Side-chain changes at the interface of a minibinder and a HicB family protein

The target was a HicB family protein from Eubacteriales, with the sequence: MKYVYPVIFTQTADCVLVDVPVLDIQTEGTDMADAISMARDSIGLKGITLEDQGLEIPKPTKDIKKESNFSSEGDSLVSFVDIDFSDYRRMIDNRTVRKNVTLPSWLNYKAEQANVNFSKILQDGLISYLGLEQHH

The starting design was an 86-residue minibinder, with the sequence: MKSPSSNSYLFQILLQLLKIAAESSNPEVQERAIEQMERVLSRSDSKSVSIILEALKRIVDESDDERFKTVFKIFKNRFEEALAKQ

Computed backbone of the complex, before any changes:
């Protein structure tokens, strides 16, 4: 289930400041796209930490008129950031899983001769294919 | 680079992340929070870094909670190691 939190973004000369009043979260990004990613990540971290402590995650509110802690730092914009906390948990889960794969015999022979770390090559290949270099 | 007022809100951001990392029983949350701390601080100049790290250390040293000391040490060591590489 997705939640949608109001987020106040404040553009400064150097960065975009983030304020999520419902959750009492502050962070920043280098630009607006980065600030949105940082906001979602901070909301995810805070929310699953509260959940793991047996506390309720504060629900989004309709009231978006609250001023940011950063109002004096620049021009502010209110927007919305979505999150699914279950998906966020899966995304940060670094537990390893076992996969069975097959290779052409000639390729396996060459890889063994080169003393290849199959797991590392597979992980690096998947990260590159999926465009996830920043997650590692 | 960032102004003195930037150091104030950067300290606030880092302290919130430190609390999350120290108070979480989930290693993945702890690791992600430390990564966020490193990212946020990496944009500051060396003087601001020193000021912020000293301020965080004072809070950590005054805490009775050993988890804060452990997480701060991990964060500081990793951050300084990353700076040494460039």
């Amino acid at each position: 289930m997705k939640y949608v939190y109001p987020v106040i973004f404040t553009q400064t000369a150097d960065c975009v400041l983030v304020d999520v009043p419902v959750l009492d979260i502050q962070t920043e990004g280098t630009d607006m796209a980065d600030a949105i990613s940082m906001a979602r990540d901070s909301i995810g971290l805070k929310g699953i930490t509260l959940e793991d402590q047996g506390l309720e995650i504060p629900k989004p509110t309709k009231d978006i008129k609250k001023e940011s802690n950063f109002s004096s730092e620049g021009d502010s914009l209110v927007s919305f950031v979505d999150i699914d906390f279950s998906d966020y948990r899966r995304m940060i889960d670094n537990r390893t899983v076992r996969k069975n794969v097959t290779l052409p015999s000639w390729l396996n022979y060459k890889a063994e001769q080169a003393n290849v770390n199959f797991s590392k090559i597979l992980q690096d290949g998947l990260i590159s294919y999926l465009g996830l270099e920043q997650h590692h | 680079m960032k102004s003195p007022s930037s150091n104030s809100y950067l300290f606030q951001i880092l302290l919130q992340l430190l609390k999350i990392a120290a108070e979480s029983s989930n290693p993945e949350v702890q690791e992600r929070a430390i990564e966020q701390m490193e990212r946020v601080l990496s944009r500051s100049d060396s003087k601001s870094v020193s000021i912020i790290l000293e301020a965080l250390k004072r809070i950590v040293d005054e805490s009775d909670d050993e988890r804060f000391k452990t997480v701060f040490k991990i964060f500081k060591n990793r951050f300084e190691e990353a700076l040494a590489k460039q």

The site spanned a target strand carrying I25 to E28 and a helical surface running from D34 to Q53, flanked by target L17, F70 and I92. The binder approached it with its first two helices. All structures and outcomes described here came from computation, and none was measured. Each variant was made from the best design so far, called the reference, and compared with it. Changes always refer to the binder.

The first variant was K2L+E23G+R32N. K2 had no lasting contact, E23 grazed target Q53, and R32 in helix 2 formed a salt bridge with target D41 while lying against L45 and I92. Predicted affinity was far lower. N32 kept the hydrophobic contacts and hydrogen-bonded to target R95, but both it and binder Q36 were left without a bond to D41. Glycine and asparagine may have destabilized their helices, although no single cause could be separated.

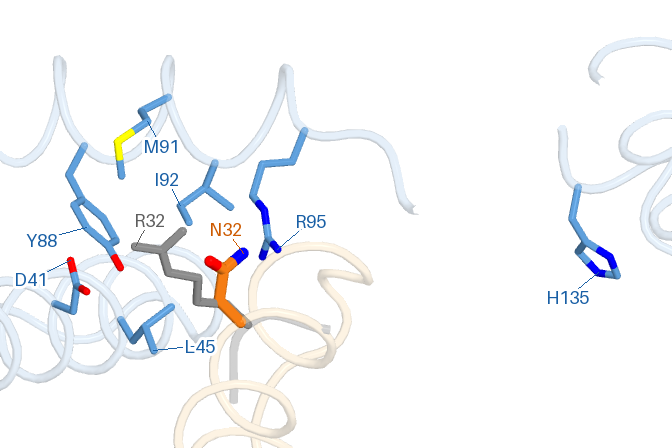
R32N is shown near target D41, L45, I92 and R95, with the old side chain in gray, the new one in orange and target residues in blue. These views use one predicted model apiece and draw its polar contacts as dashes; some don't hold up in repeat predictions, and the text doesn't count them.

R32T+A33S+R39M altered helix 2, where R32 paired with target D41, A33 lightly touched target L45, and R39 reached target D34 and M38. This variant had much lower predicted affinity. It could not be placed reliably on the target, so there were no new contacts from which to explain the loss.

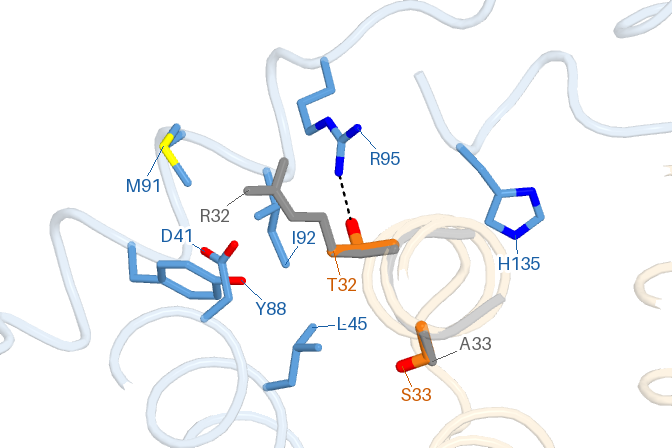
R32T and A33S are shown with target D41, L45, Y88 and I92.

In M1N+Q16Y+R39Y, the changes fell on the free N-terminus, on Q16 in helix 1, which hydrogen-bonded to target D24 and Q26, and on R39, the partner of target D34. Predicted affinity fell. Y16 only brushed target I25 and K46, while Y39 replaced the salt bridge with a hydrogen bond. Either tyrosine may have given up more polar contact than its ring repaid.

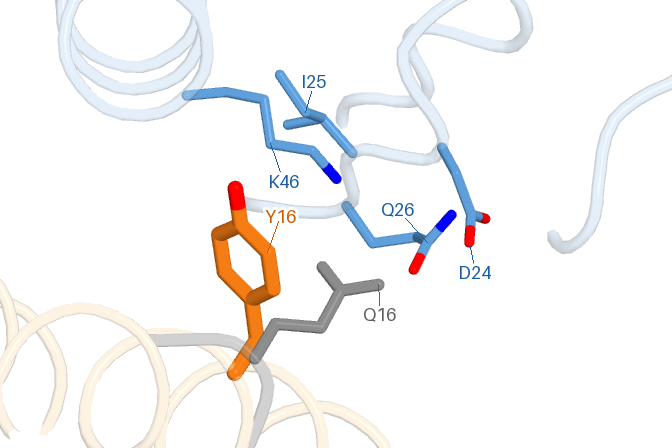
Q16Y is shown with target D24, I25, Q26 and K46.

The single change I13L concerned a helix 1 residue that rested on Q26 and T27 of the target strand. The result was lower predicted affinity. L13 retained only T27, and binder Q16 lost its hydrogen bonds to target Q26. Since the two side chains are equal in size, shape probably mattered to how the helix sat on the strand.

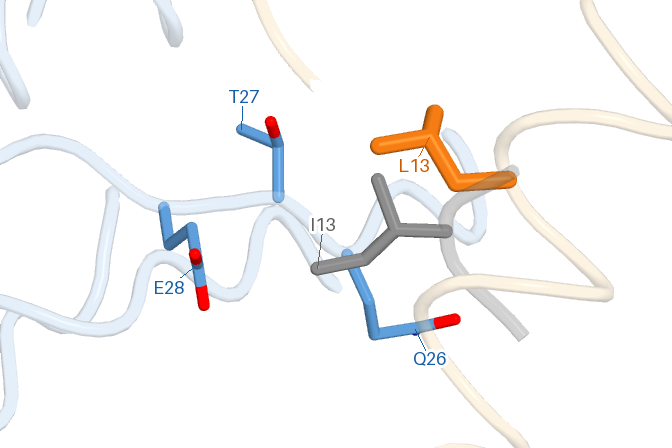
I13L is shown against target Q26, T27 and E28.

S5N+I13T+I20N replaced the same isoleucine along with S5 and I20, which made glancing contacts, the former with target E73 and the latter with target K46 and T49. Predicted affinity was below that of the reference. T13 stayed on the strand and hydrogen-bonded to the backbone of target Q26, but N20 held no stable contact. Loss of hydrophobic surface at either isoleucine was a plausible cause.

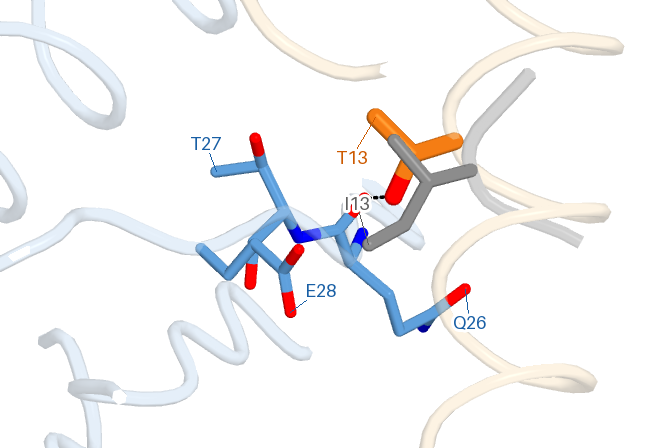
I13T is shown beside target Q26, T27 and E28.

Q16T shortened the side chain that bonded to target Q26 and the backbone of D24. Predicted affinity was higher, and this variant became the reference. T16 kept a hydrogen bond to Q26 and packed against target I25, while binder I20 settled onto target L45 and K46. The added nonpolar contact probably outweighed the lost backbone bonds.

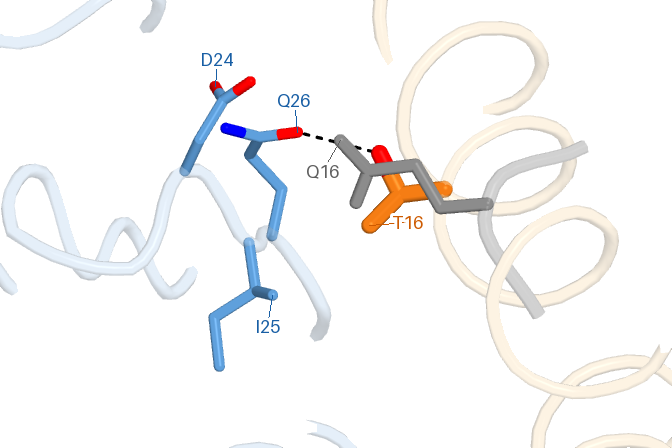
Q16T is shown with target D24, I25 and Q26.

Next came S3N+L17Y+K85S. Neither S3 nor K85 held on to the target, and L17 in helix 1 only just reached target S42. Predicted affinity rose, and all three changes were carried forward. Y17 lay against target T27, S42 and L45 and hydrogen-bonded to T27. A ring with a polar tip seemed well suited to spanning the target's strand and helix. With N3 and S85 still out of contact, tyrosine was the likeliest contributor, though it was not tested alone.

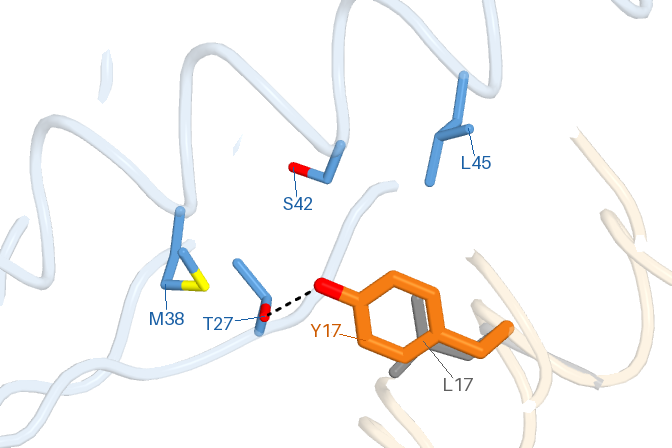
L17Y is shown among target T27, M38, S42 and L45.

N7Y+T16F+E28L changed the noncontacting N7, the threonine on target I25 and Q26, and binder E28, which touched target I92 and hydrogen-bonded to N94. Predicted affinity was essentially unchanged, and the reference was retained. F16 packed against target I25 and S42, and L28 against target I92 and D93. New packing may have offset the missing hydrogen bonds.

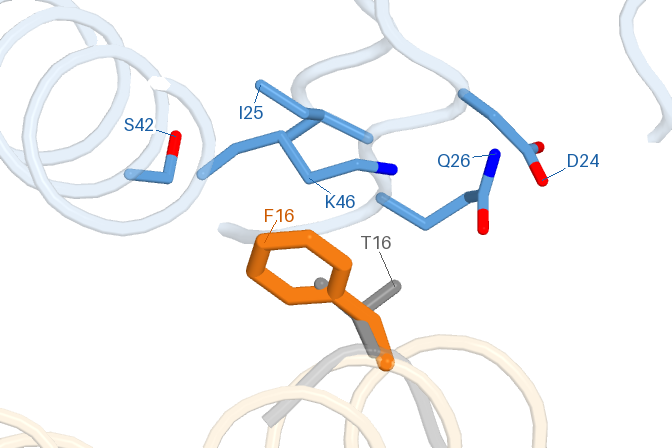
T16F is shown with target I25, Q26, S42 and K46.

In Y9A+E23D+V40I, the original Y9 covered target C15, L17, F70 and E73. E23 made marginal contact with target T49 and Q53, as did V40 with target E28. The combination gave higher predicted affinity and became the reference. A9 still touched target L17 and F70, the D23 backbone bonded to target Q53, and I40 packed against target E28. Binder I13 also reached target F70, and binder S6 bonded to target E73. Less bulk at position 9 and more at 40 may have improved the fit, but their shares were unresolved.

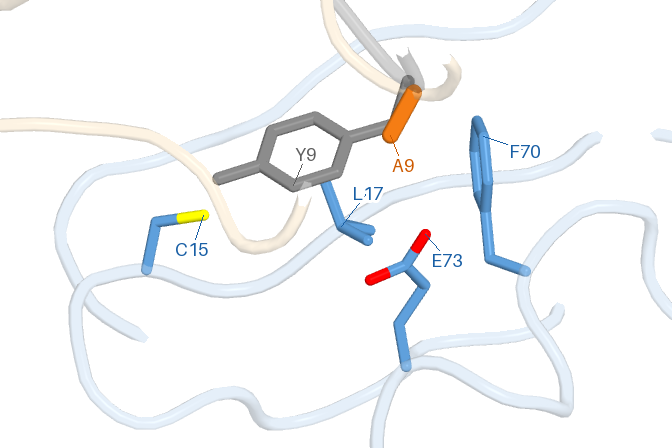
Y9A is shown with target C15, L17, F70 and E73.

N3Q+D23S+A33M involved N3, which skimmed target D14, D23, whose backbone bonded to target Q53, and A33, at the edge of target L45. Predicted affinity dropped. S23 preserved the backbone bond and M33 packed against L45, but binder Y17 lost its own contact with L45, and binder T16 left target I25. Methionine may have crowded an already occupied surface.

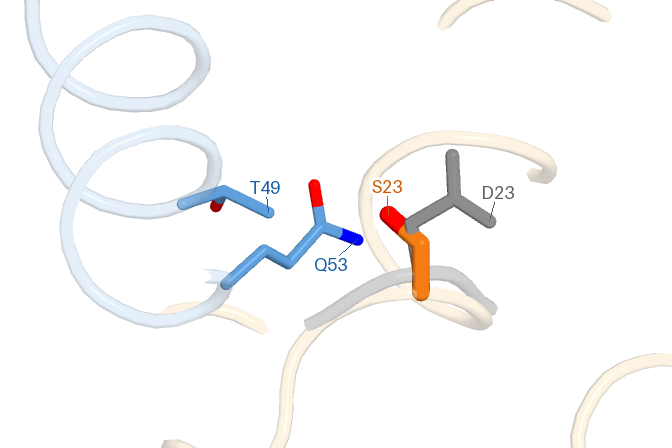
D23S is shown near target T49 and Q53.

A9G+I13T+Q36E affected both helices. A9 lay against target L17 and F70, I13 covered the target strand and F70, and Q36 touched target M38 and hydrogen-bonded to D41. Predicted affinity was lower. G9 made only faint contact, T13 kept just target T27, and E36 brought a negative charge close to target D41. Reduced packing and charge repulsion could each have contributed.

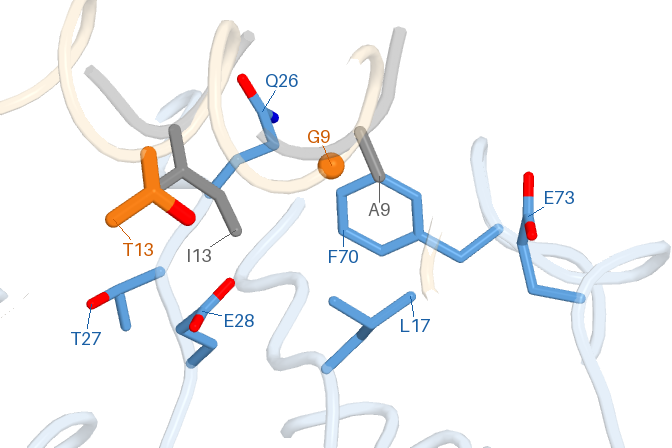
I13T and A9G are shown with target L17, Q26, T27, E28 and F70.

A33M was then made alone, enlarging the alanine beside target L45. It too had lower predicted affinity. M33 gained contact with L45 while binder Y17 and I20 both lost it. This supported the inference that a long side chain at this position competed with helix 1 for the same leucine.

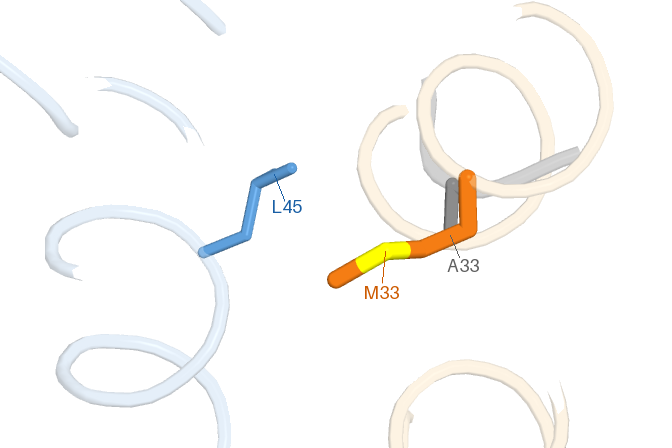
A33M is shown against target L45.

R32T by itself replaced the arginine that formed a salt bridge with target D41, hydrogen-bonded to Y88 and lay against L45 and I92. Predicted affinity stayed about level, and the reference stood. T32 kept the L45 and I92 contacts, while binder N26 bonded to target D93 and binder E28 paired with target R95, perhaps in compensation. The salt bridge to D41 thus appeared dispensable in this background. The large losses in the first two variants may have depended on their accompanying changes or on the starting interface.

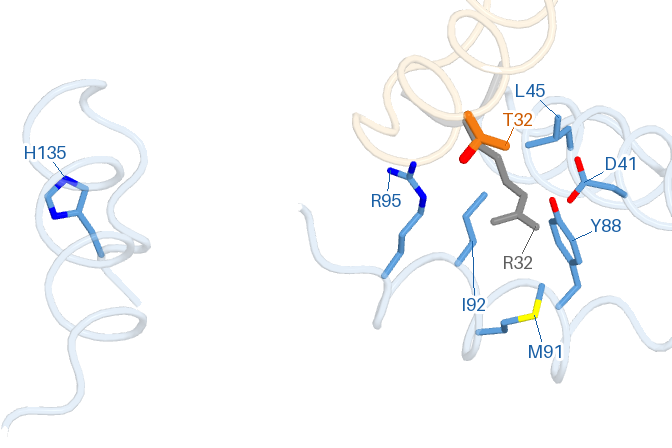
R32T is shown with target D41, L45, Y88, I92 and R95.

Q36R+R39K+I40P lay further along helix 2, where Q36 contacted target M38 and D41, R39 paired with target D34, and I40 rested on target E28. There was no clear shift in predicted affinity, and the changes were not kept. R36 stayed on M38 and formed a salt bridge with D41, whereas K39 had no lasting partner and P40 only skimmed the target. The new charge pair may have balanced these losses and the strain that proline usually puts on a helix.

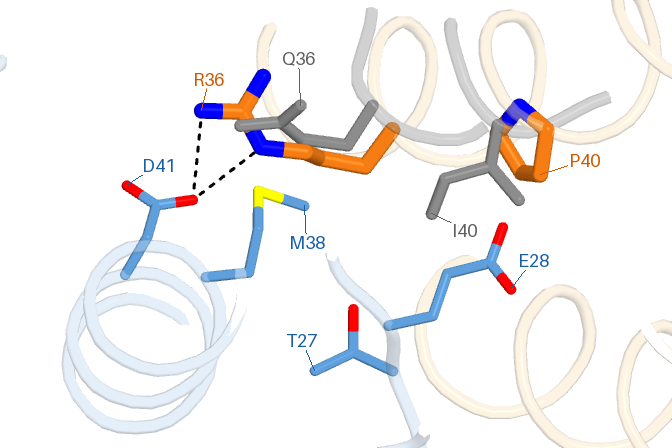
Q36R and I40P are shown with target T27, E28, M38 and D41.

S24T+E28G+D65S changed two loop residues, S24 at the fringe of target T49 and the noncontacting D65, together with binder E28, which engaged target I92 and N94. Predicted affinity was similar to that of the reference, which remained in place. G28 lost the hydrogen bond to N94 and scarcely reached I92, but binder V29 picked up contact with I92. The loop residues gained no partners. The glutamate side chain therefore seemed replaceable.

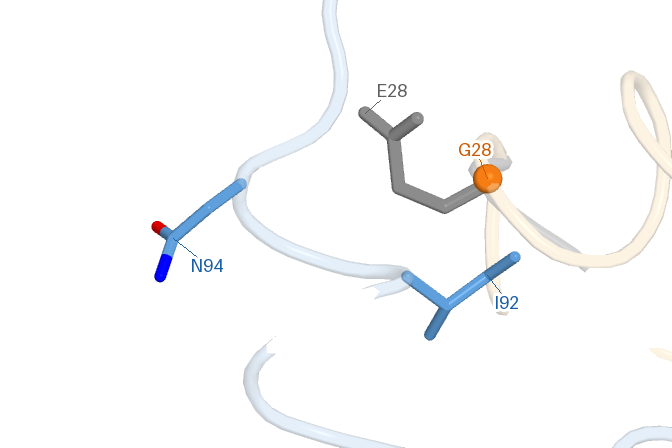
E28G is shown beside target I92 and N94.

T16R put a long, charged side chain where threonine touched target I25 and hydrogen-bonded to Q26. Predicted affinity hardly moved, and threonine was retained. R16 lay along I25 and Q26 and formed a salt bridge with target D24. One polar interaction had probably substituted for another while the packing on I25 was preserved.

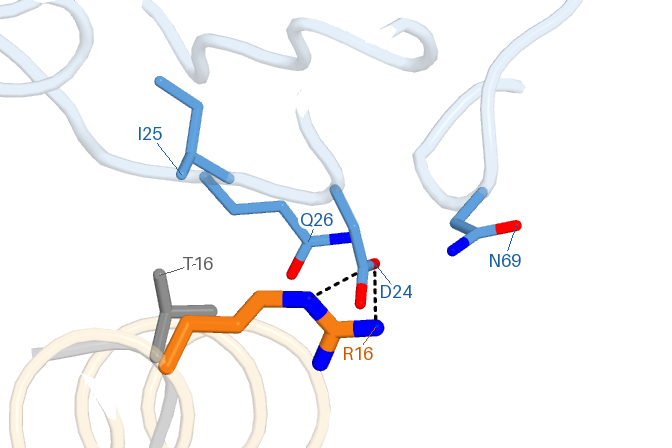
T16R is shown with target D24, I25, Q26 and N69.

The best design overall carried S3N+Y9A+Q16T+L17Y+E23D+V40I+K85S. Its predicted affinity was far higher than that of the starting design, and its interface was modelled with confidence. Its sequence was: MKNPSSNSALFQILLTYLKIAADSSNPEVQERAIEQMERILSRSDSKSVSIILEALKRIVDESDDERFKTVFKIFKNRFEEALASQ

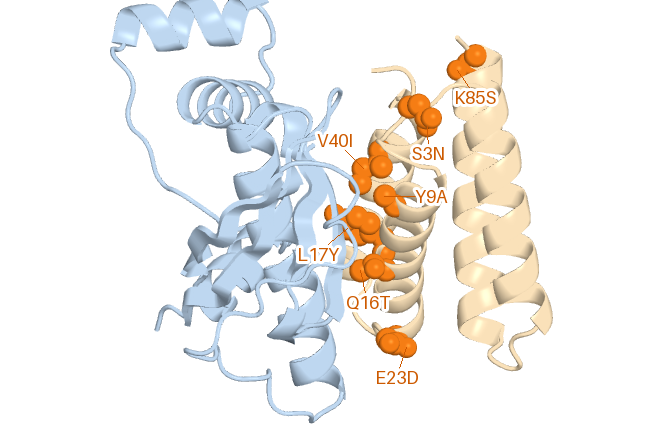
The whole final complex is shown with the target in pale blue, the binder in pale orange and the side chains that differ from the start as orange spheres.

The predictions favored a binder whose first helix fitted closely against the target's strand and neighboring helix. At binder position 13, on target Q26 to E28 and F70, isoleucine was preferred to leucine, and both variants containing threonine fared worse. Position 16 accepted threonine, arginine and, among other changes, phenylalanine, all of which packed against target I25. Tyrosine at 17 linked target T27 and L45, with isoleucine at 20 also covering L45. Alanine at 9, aspartate at 23 and isoleucine at 40 were favored as a group.

On helix 2, the predictions favored keeping alanine at 33, where methionine displaced helix 1 from target L45. The best design also placed V29 on target L45 and I48, and met the acidic target residues D41, D34 and E28 with Q36, R39 and R43, respectively, while binder positions 28 and 32 tolerated replacement in that background. On the weaker evidence of combined changes, the predictions argued against an acid at 36 next to target D41, glycine at 9 or 23, tyrosine at 16 and a polar residue at 20.